# Designing a nanobody against a Planctomycetaceae thermal regulator

The target is the lineage-specific thermal regulator protein from Planctomycetaceae.

Target sequence: MASPNASPERLSPDLVRGSLDLMALATLAEGPAYGLAVQQRLRAASGGLVEANPGTLYPLLHRLEADGLIAADWRTEEGRRRKWYALTAAGRGKLTDRAAQWYAYAEMVRGLLEPAVGPPVLAPKPA

Starting nanobody, numbered sequentially along its chain: DVQLVESGGGLVQPGGSLRLSCAASESISSINIMAWYRQGPGEQRELVAVIESEGLEDYADSVKGRFTISRDNAKNMVYLLMSNLRPEDTAVYYCNRDDDGPWGQGTQVTVSS

A model of the two together, with the target as the first chain:
């Protein structure tokens, strides 16, 4: 029984786990964001295929901050403090390096898969 | 594991307020993240508010300034105070933990004139 005729509603946790830090850094390259905005950007960019649960995402953001890849800037909005994150120079460098590695990996995997199962049918649609 | 029971929903007019409650079957003091989600008719479930054990609160843009999440670890309760409610806030509201455990039945909030 190969995959059913329907596409998965979300990606497997193993695929997401290996790239979630890369994806979080990528959303912050678009500009500073608070944690829930990062979550929303990931959900929207993937069409719902990626859900970054708060219990996974917030510890990840704290780790990226502790590693110096993102920095916090506390802002007051409508009477409440909100923790905003922005990429550091180190974070931008890490993003660039990890993206290059990921693209090389993805191209290798695609080259192995296409002869076996044909061209991708789950490729992202244009915005 | 911890079971979460949502309550406090109901029918309210636009501009009104409700306080939702989430009762945990066990201690939540060791749970780093508690969250409220909502799911409107025909929509995907969306994250609305987050509270960390150290007190950090975070909110979706659609509800900021109107909703307040809080937690009372001694009573094993999480709350969502909703004010200035709008028809767009109509949804089933769910409470959940940081590891995305099983969903409760939720509590229906309906904002209608």
């Amino acid at each position: 029984m190969a995959s059913p005729n329907a596409s998965p509603e979300r990606l497997s946790p193993d695929l997401v786990r290996g790239s979630l830090d890369l994806m979080a850094l990528a959303t912050l390259a678009e500009g500073p964001a608070y944690g829930l905005a990062v979550q929303q950007r990931l959900r929207a960019a993937s069409g719902g295929l990626v859900e970054a649960n708060p219990g996974t995402l917030y510890p990840l953001l704290h780790r990226l901050e502790a590693d110096g890849l993102i920095a916090a800037d506390w802002r007051t909005e409508e009477g409440r403090r909100r923790k905003w994150y922005a990429l550091t120079a180190a974070g931008r460098g890490k993003l660039t390096d990890r993206a290059a590695q990921w693209y090389a990996y993805a191209e290798m995997v695609r080259g192995l898969l296409e002869p076996a199962v044909g061209p991708p049918v789950l490729a992202p649609k244009p915005a | 594991d911890v079971q979460l029971v949502e309550s406090g929903g109901g029918l309210v007019q636009p501009g009104g307020s409700l306080r939702l409650s989430c009762a945990a079957s066990e201690s939540i003091s060791s749970i780093n993240i508690m969250a409220w989600y909502r799911q409107g008719p025909g929509e995907q479930r969306e994250l609305v508010a987050v509270i960390e054990s150290e007190g950090l609160e975070d909110y979706a843009d659609s509800v900021k300034g109107r909703f307040t999440i809080s937690r009372d670890n001694a009573k094993n309760m999480v709350y969502l105070l909703m004010s200035n409610l709008r028809p767009e806030d109509t949804a089933v509201y769910y409470c959940n933990r940081d590891d995305d455990g099983p969903w409760g039945q939720g509590t229906q909030v309906t904002v209608s004139s």

All structures and binding effects described here are computed predictions, not laboratory measurements.

## The CDR2 strand

What happens with D58->V + Y59->I in the binder's CDR2? The mutant is a far poorer predicted binder than the starting design, which remains the running best. Binder D58 hydrogen-bonds to the target's G35 and L36 backbone and Y58 side chain, and forms a salt bridge with target R82. Binder Y59 bonds to R82 through its backbone. The mutant has no reliable docking position, and the pair leaves each replacement's share unclear.

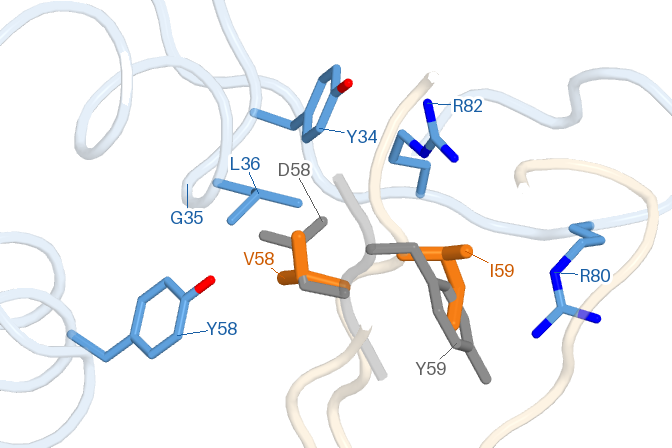
D58->V + Y59->I near target G35, L36, Y58 and R82, with old side chains gray, new ones orange and target residues blue. Dashes in these pictures mark polar contacts in a single prediction; the text follows the consensus of the predictions, so the two can differ.

How does L56->E, also in CDR2, fare? Predicted affinity is essentially unchanged, so leucine stays. Leucine rests against target W74 and K83, whereas glutamate forms a salt bridge with K83. The new charge pair may simply offset the lost packing.

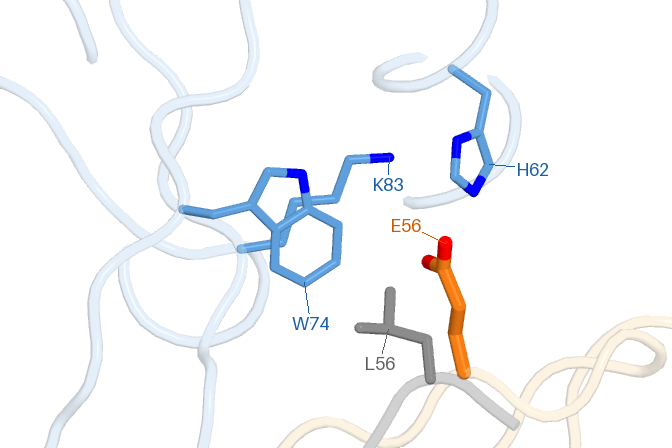
L56->E beside target H62, W74 and K83.

What about E52->Y in the same loop? It is expected to reduce affinity sharply. The glutamate lies against target Y58 and hydrogen-bonds to target H62. With tyrosine, the model cannot place the binder convincingly, perhaps because the large ring cannot reproduce that bond in the available space.

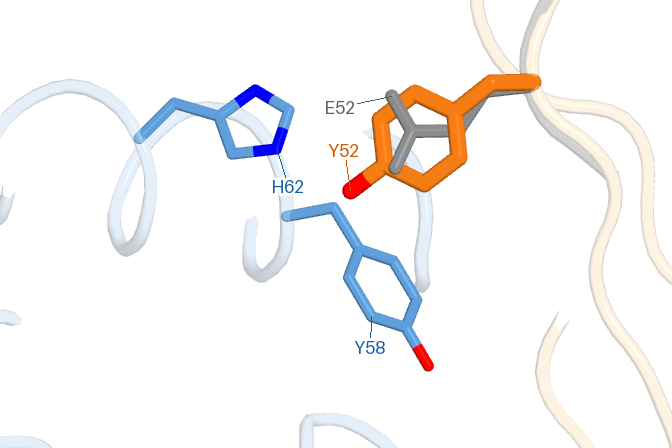
E52->Y with target Y58 and H62.

And E52->M? This mutant is a poorer predicted binder, though the drop is smaller than with tyrosine. Methionine is flexible and similar in length to glutamate, but has no carboxylate to offer target H62. The docking is again uncertain, suggesting that shape alone is insufficient.

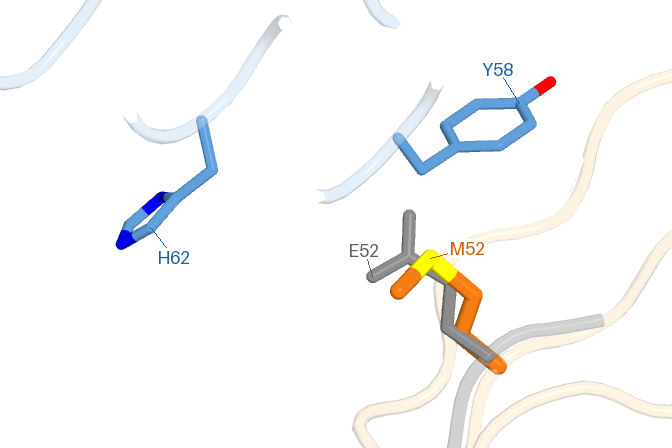
E52->M next to target Y58 and H62.

## CDR1 beside target P54

What does A35->V do in the binder's CDR1? It leaves predicted affinity about level and is not kept. Alanine only grazes target P54, while the larger valine packs against it. That added nonpolar contact apparently counts for little.

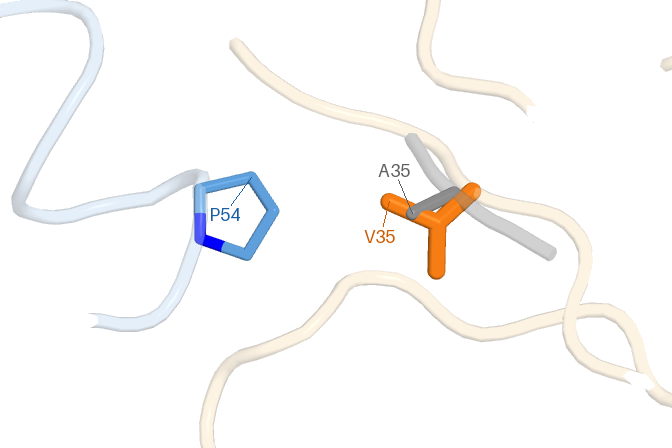
A35->V facing target P54.

## CDR2 at the start of a target helix

How does the binder respond to D58->V alone? The replacement is expected to reduce affinity greatly, and no dependable complex emerges. Target G35 and L36 begin a helix, where exposed backbone NH groups typically welcome a negatively charged acceptor. Aspartate suits such a site, while valine can neither accept those bonds nor pair with target R82. The earlier double mutant therefore did not need Y59->I to fare so badly.

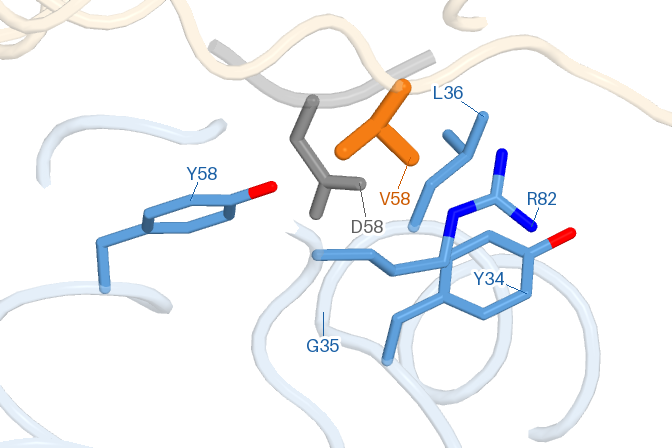
D58->V near target G35, L36, Y58 and R82.

What if the replacement is D58->F? The result is a much poorer predicted binder. Aspartate also packs against target L36 and Y58, which a phenyl ring could do in principle. Yet the binder's placement becomes doubtful, suggesting that nonpolar surface cannot substitute for the hydrogen bonds.

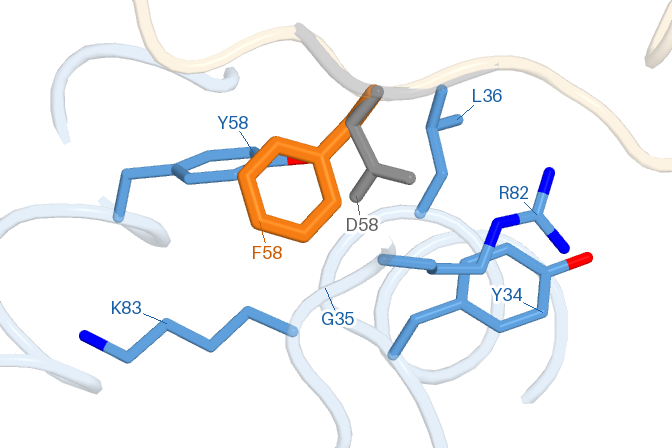
D58->F laid onto the earlier design's pose, among target G35, L36, Y58 and R82.

Where does D58->S lead? Expected affinity falls steeply, with no trustworthy binding arrangement. Serine is small and polar, so bulk cannot be the whole problem at this position. Its short, neutral side chain probably cannot engage the target's helix backbone, Y58 and R82 together.

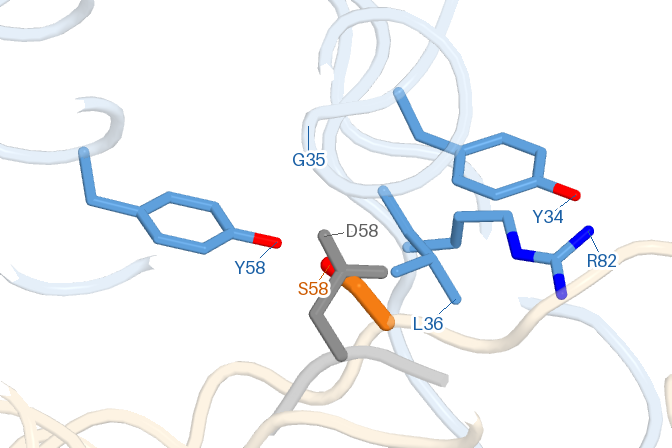
D58->S with target G35, L36, Y58 and R82.

What comes of V50->M + D58->Q, both in CDR2? Together they make a far poorer predicted binder, whose docking is unresolved. Binder V50 sits against target L36, P54 and Y58, where methionine would need more room. Glutamine can hydrogen-bond, but is longer than aspartate and uncharged. Losing D58 could explain the result by itself, so little can be concluded about methionine.

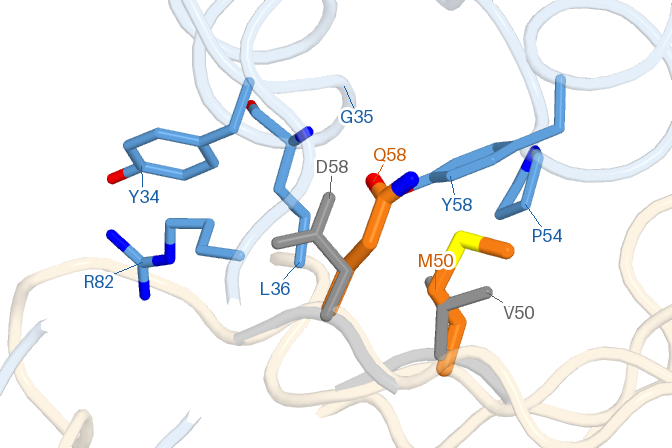
V50->M + D58->Q laid onto the earlier design's pose, near target L36, P54, Y58 and R82.

## Across the CDR loops

How about Y59->D in CDR2 with D98->L in CDR3, that is, Y59->D + D98->L? The pair is expected to reduce affinity heavily. Binder Y59 bonds to target R82 through its backbone, which aspartate also has, and binder D98 only brushes target G55. The mutant has no convincing bound position, and these contacts do not explain why or which replacement is responsible.

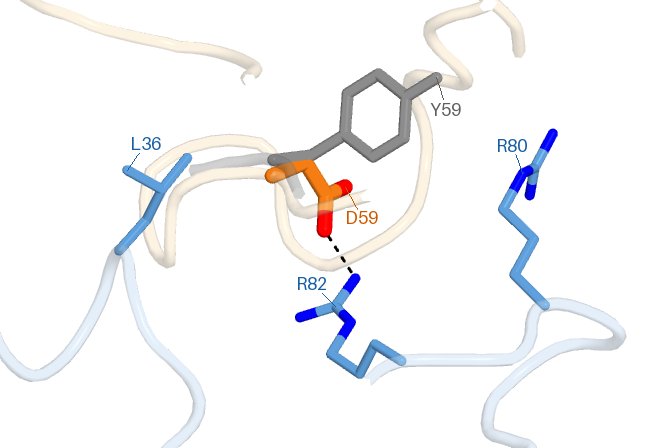
Y59->D near target L36, R80 and R82.

What follows from I33->R + A35->I in CDR1? This is a much poorer predicted binder, again without a settled docking position. Binder I33 lies against target P54 and Y58, and A35 just reaches P54. A long, charged arginine may suit that nonpolar patch badly, or isoleucine may crowd a spot that tolerated valine. The two effects cannot be separated.

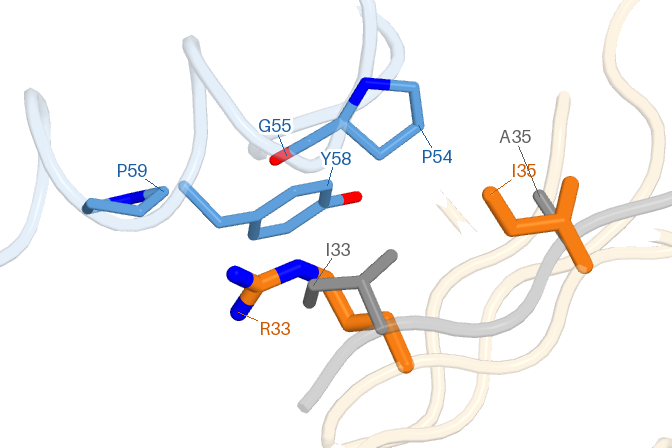
I33->R + A35->I facing target P54, G55, Y58 and P59.

Back in CDR2, what does D58->L bring? It is expected to reduce affinity drastically, leaving the complex ill defined. Leucine branches like aspartate, but has methyl groups in place of the oxygens that bond to target G35, L36 and Y58. Every variant here supports the inference that the carboxylate itself matters.

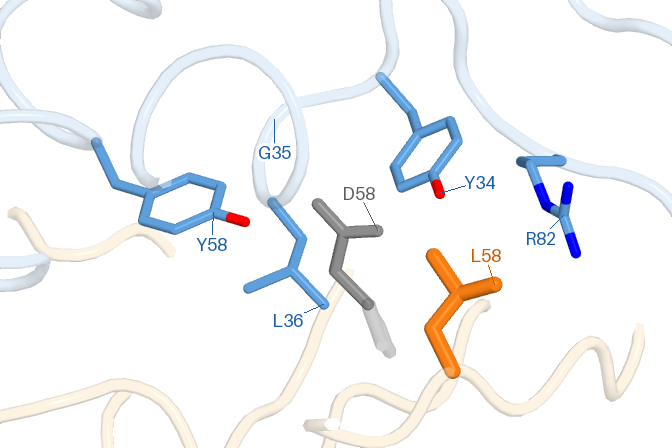
D58->L beside target G35, L36, Y58 and R82.

How does L56->F + D100->I, spanning CDR2 and CDR3, compare? Predicted binding is about the same, so the starting design is still the running best. Phenylalanine keeps leucine's contacts with target W74 and K83 and also reaches target Y58. Binder position 100 only skims target N53 with either side chain, and binder D61 gains a backbone hydrogen bond to target Y34. The extra contacts bring no net gain.

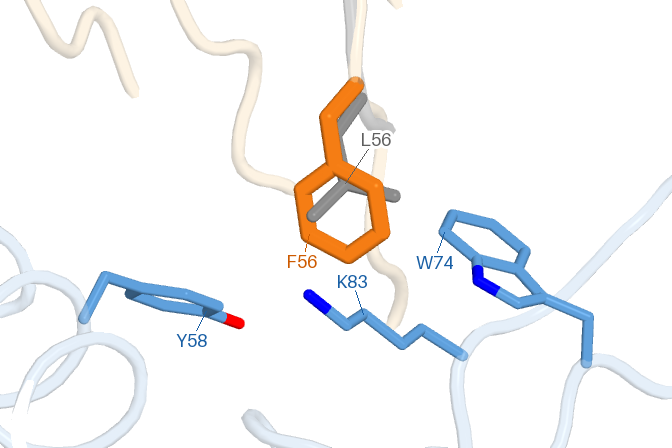
L56->F among target Y58, W74 and K83.

## CDR3, CDR1 and the contact with target H62

What is the effect of D100->N in CDR3? It is expected to enhance affinity, and this mutant becomes the running best. The contacts do not explain the gain: asparagine, like aspartate, hardly meets target N53, and binder V50 loses its packing against target L36. Removing a charge from the acidic D98, D99, D100 stretch might help. However, isoleucine also removed it, without a gain when paired with L56->F, so keeping a polar side chain may matter too.

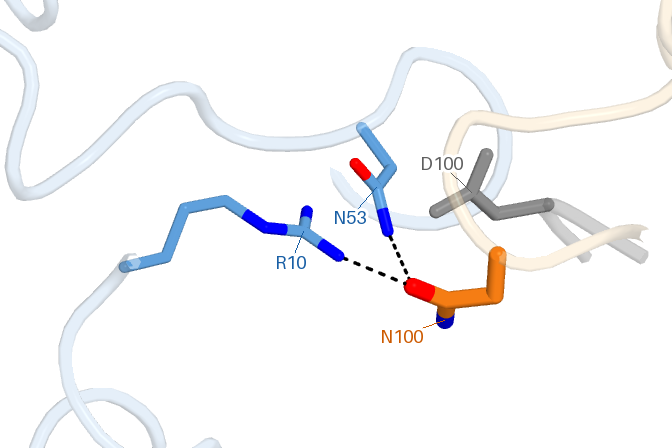
D100->N near target R10 and N53.

With N100 carried forward, what does M34->L in CDR1 do? Expected affinity hardly moves, and methionine stays. Neither side chain makes a lasting contact with the target. This position usually points into a nanobody's core, where one nonpolar residue can plausibly replace another.

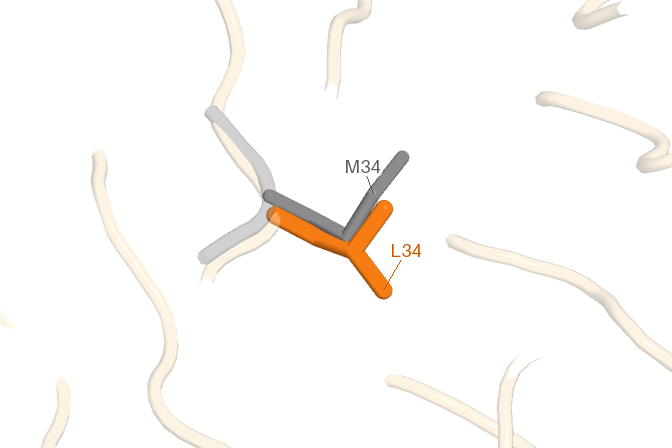
M34->L, with no target residue close enough to be drawn.

And I33->V + D99->P, in CDR1 and CDR3? The mutant is a better predicted binder and takes over as the running best. Valine keeps isoleucine's packing against target P54 and G55 but no longer reaches target Y58. Binder D99 touched target N53 while sitting near the like-charged target E51. Proline removes that repulsion, packs against E51, N53 and P54, and hydrogen-bonds through its backbone to target R10.

Nearby, binder D98 gains a hydrogen bond to target N53, and binder N100 settles against target P13. Proline's rigidity may help organize the loop, but neither replacement was tried alone, so the credit belongs to the pair.

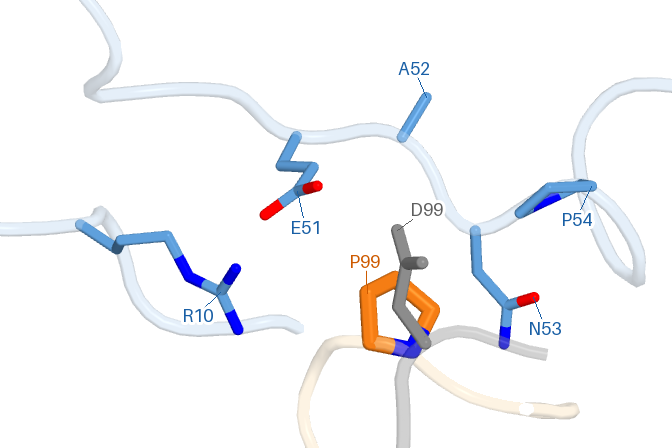
D99->P with target R10, E51, N53 and P54.

What does S29->A + E52->L, in CDR1 and CDR2, make of that design? It is expected to reduce affinity, so neither replacement is kept. Binder position 29 has no stable target contact before or after. Leucine still packs against target Y58 but loses both the packing and the hydrogen bond to target H62, while binder D58 regains packing against target L36. Losing H62 is the likelier cause, consistent with the tyrosine and methionine mutants, though S29->A cannot be excluded.

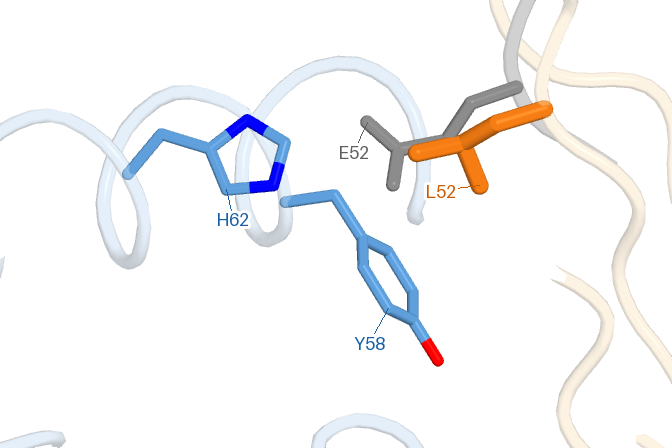
E52->L beside target Y58 and H62.

## What the target asks of a binder

The best design overall carries I33->V + D99->P + D100->N. It is a far better predicted binder than the start, although its modelled interface is only moderately certain.

Final nanobody: DVQLVESGGGLVQPGGSLRLSCAASESISSINVMAWYRQGPGEQRELVAVIESEGLEDYADSVKGRFTISRDNAKNMVYLLMSNLRPEDTAVYYCNRDPNGPWGQGTQVTVSS

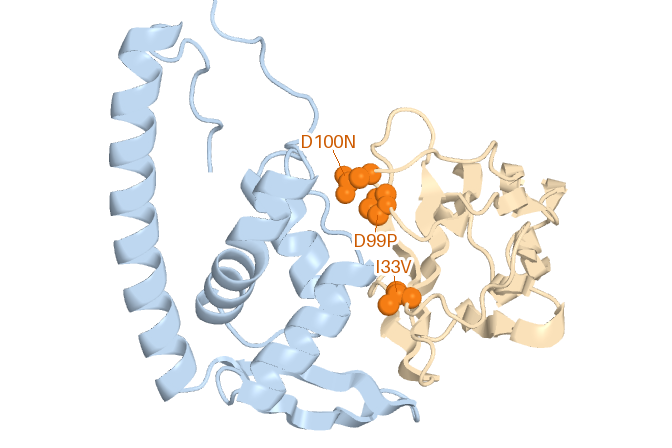
The whole final complex, with the target pale blue, the binder pale orange and side chains that differ from the start as orange spheres.

The predictions favor keeping two acidic side chains in the binder's CDR2: D58, bonded to the target's G35 and L36 backbone and Y58, and E52, bonded to target H62. Around them, binder V33, L47 and V50 provide modestly sized nonpolar side chains against target P54. The framework adds polar contacts that no mutant tested, including binder D61 with target Y34 and R82, and binder Q44 with target R43.

In CDR3, the predictions favor a less acidic loop, with neutral, polar N100 and with P99 (alongside V33) near target E51, while D98 remains to bond with target N53. Binder position 56 appears tolerant, and extra packing there or at position 35 brings no predicted gain. The changes to avoid are replacing D58 or E52, combining Y59->D + D98->L, and enlarging positions 33 and 35 together with I33->R + A35->I.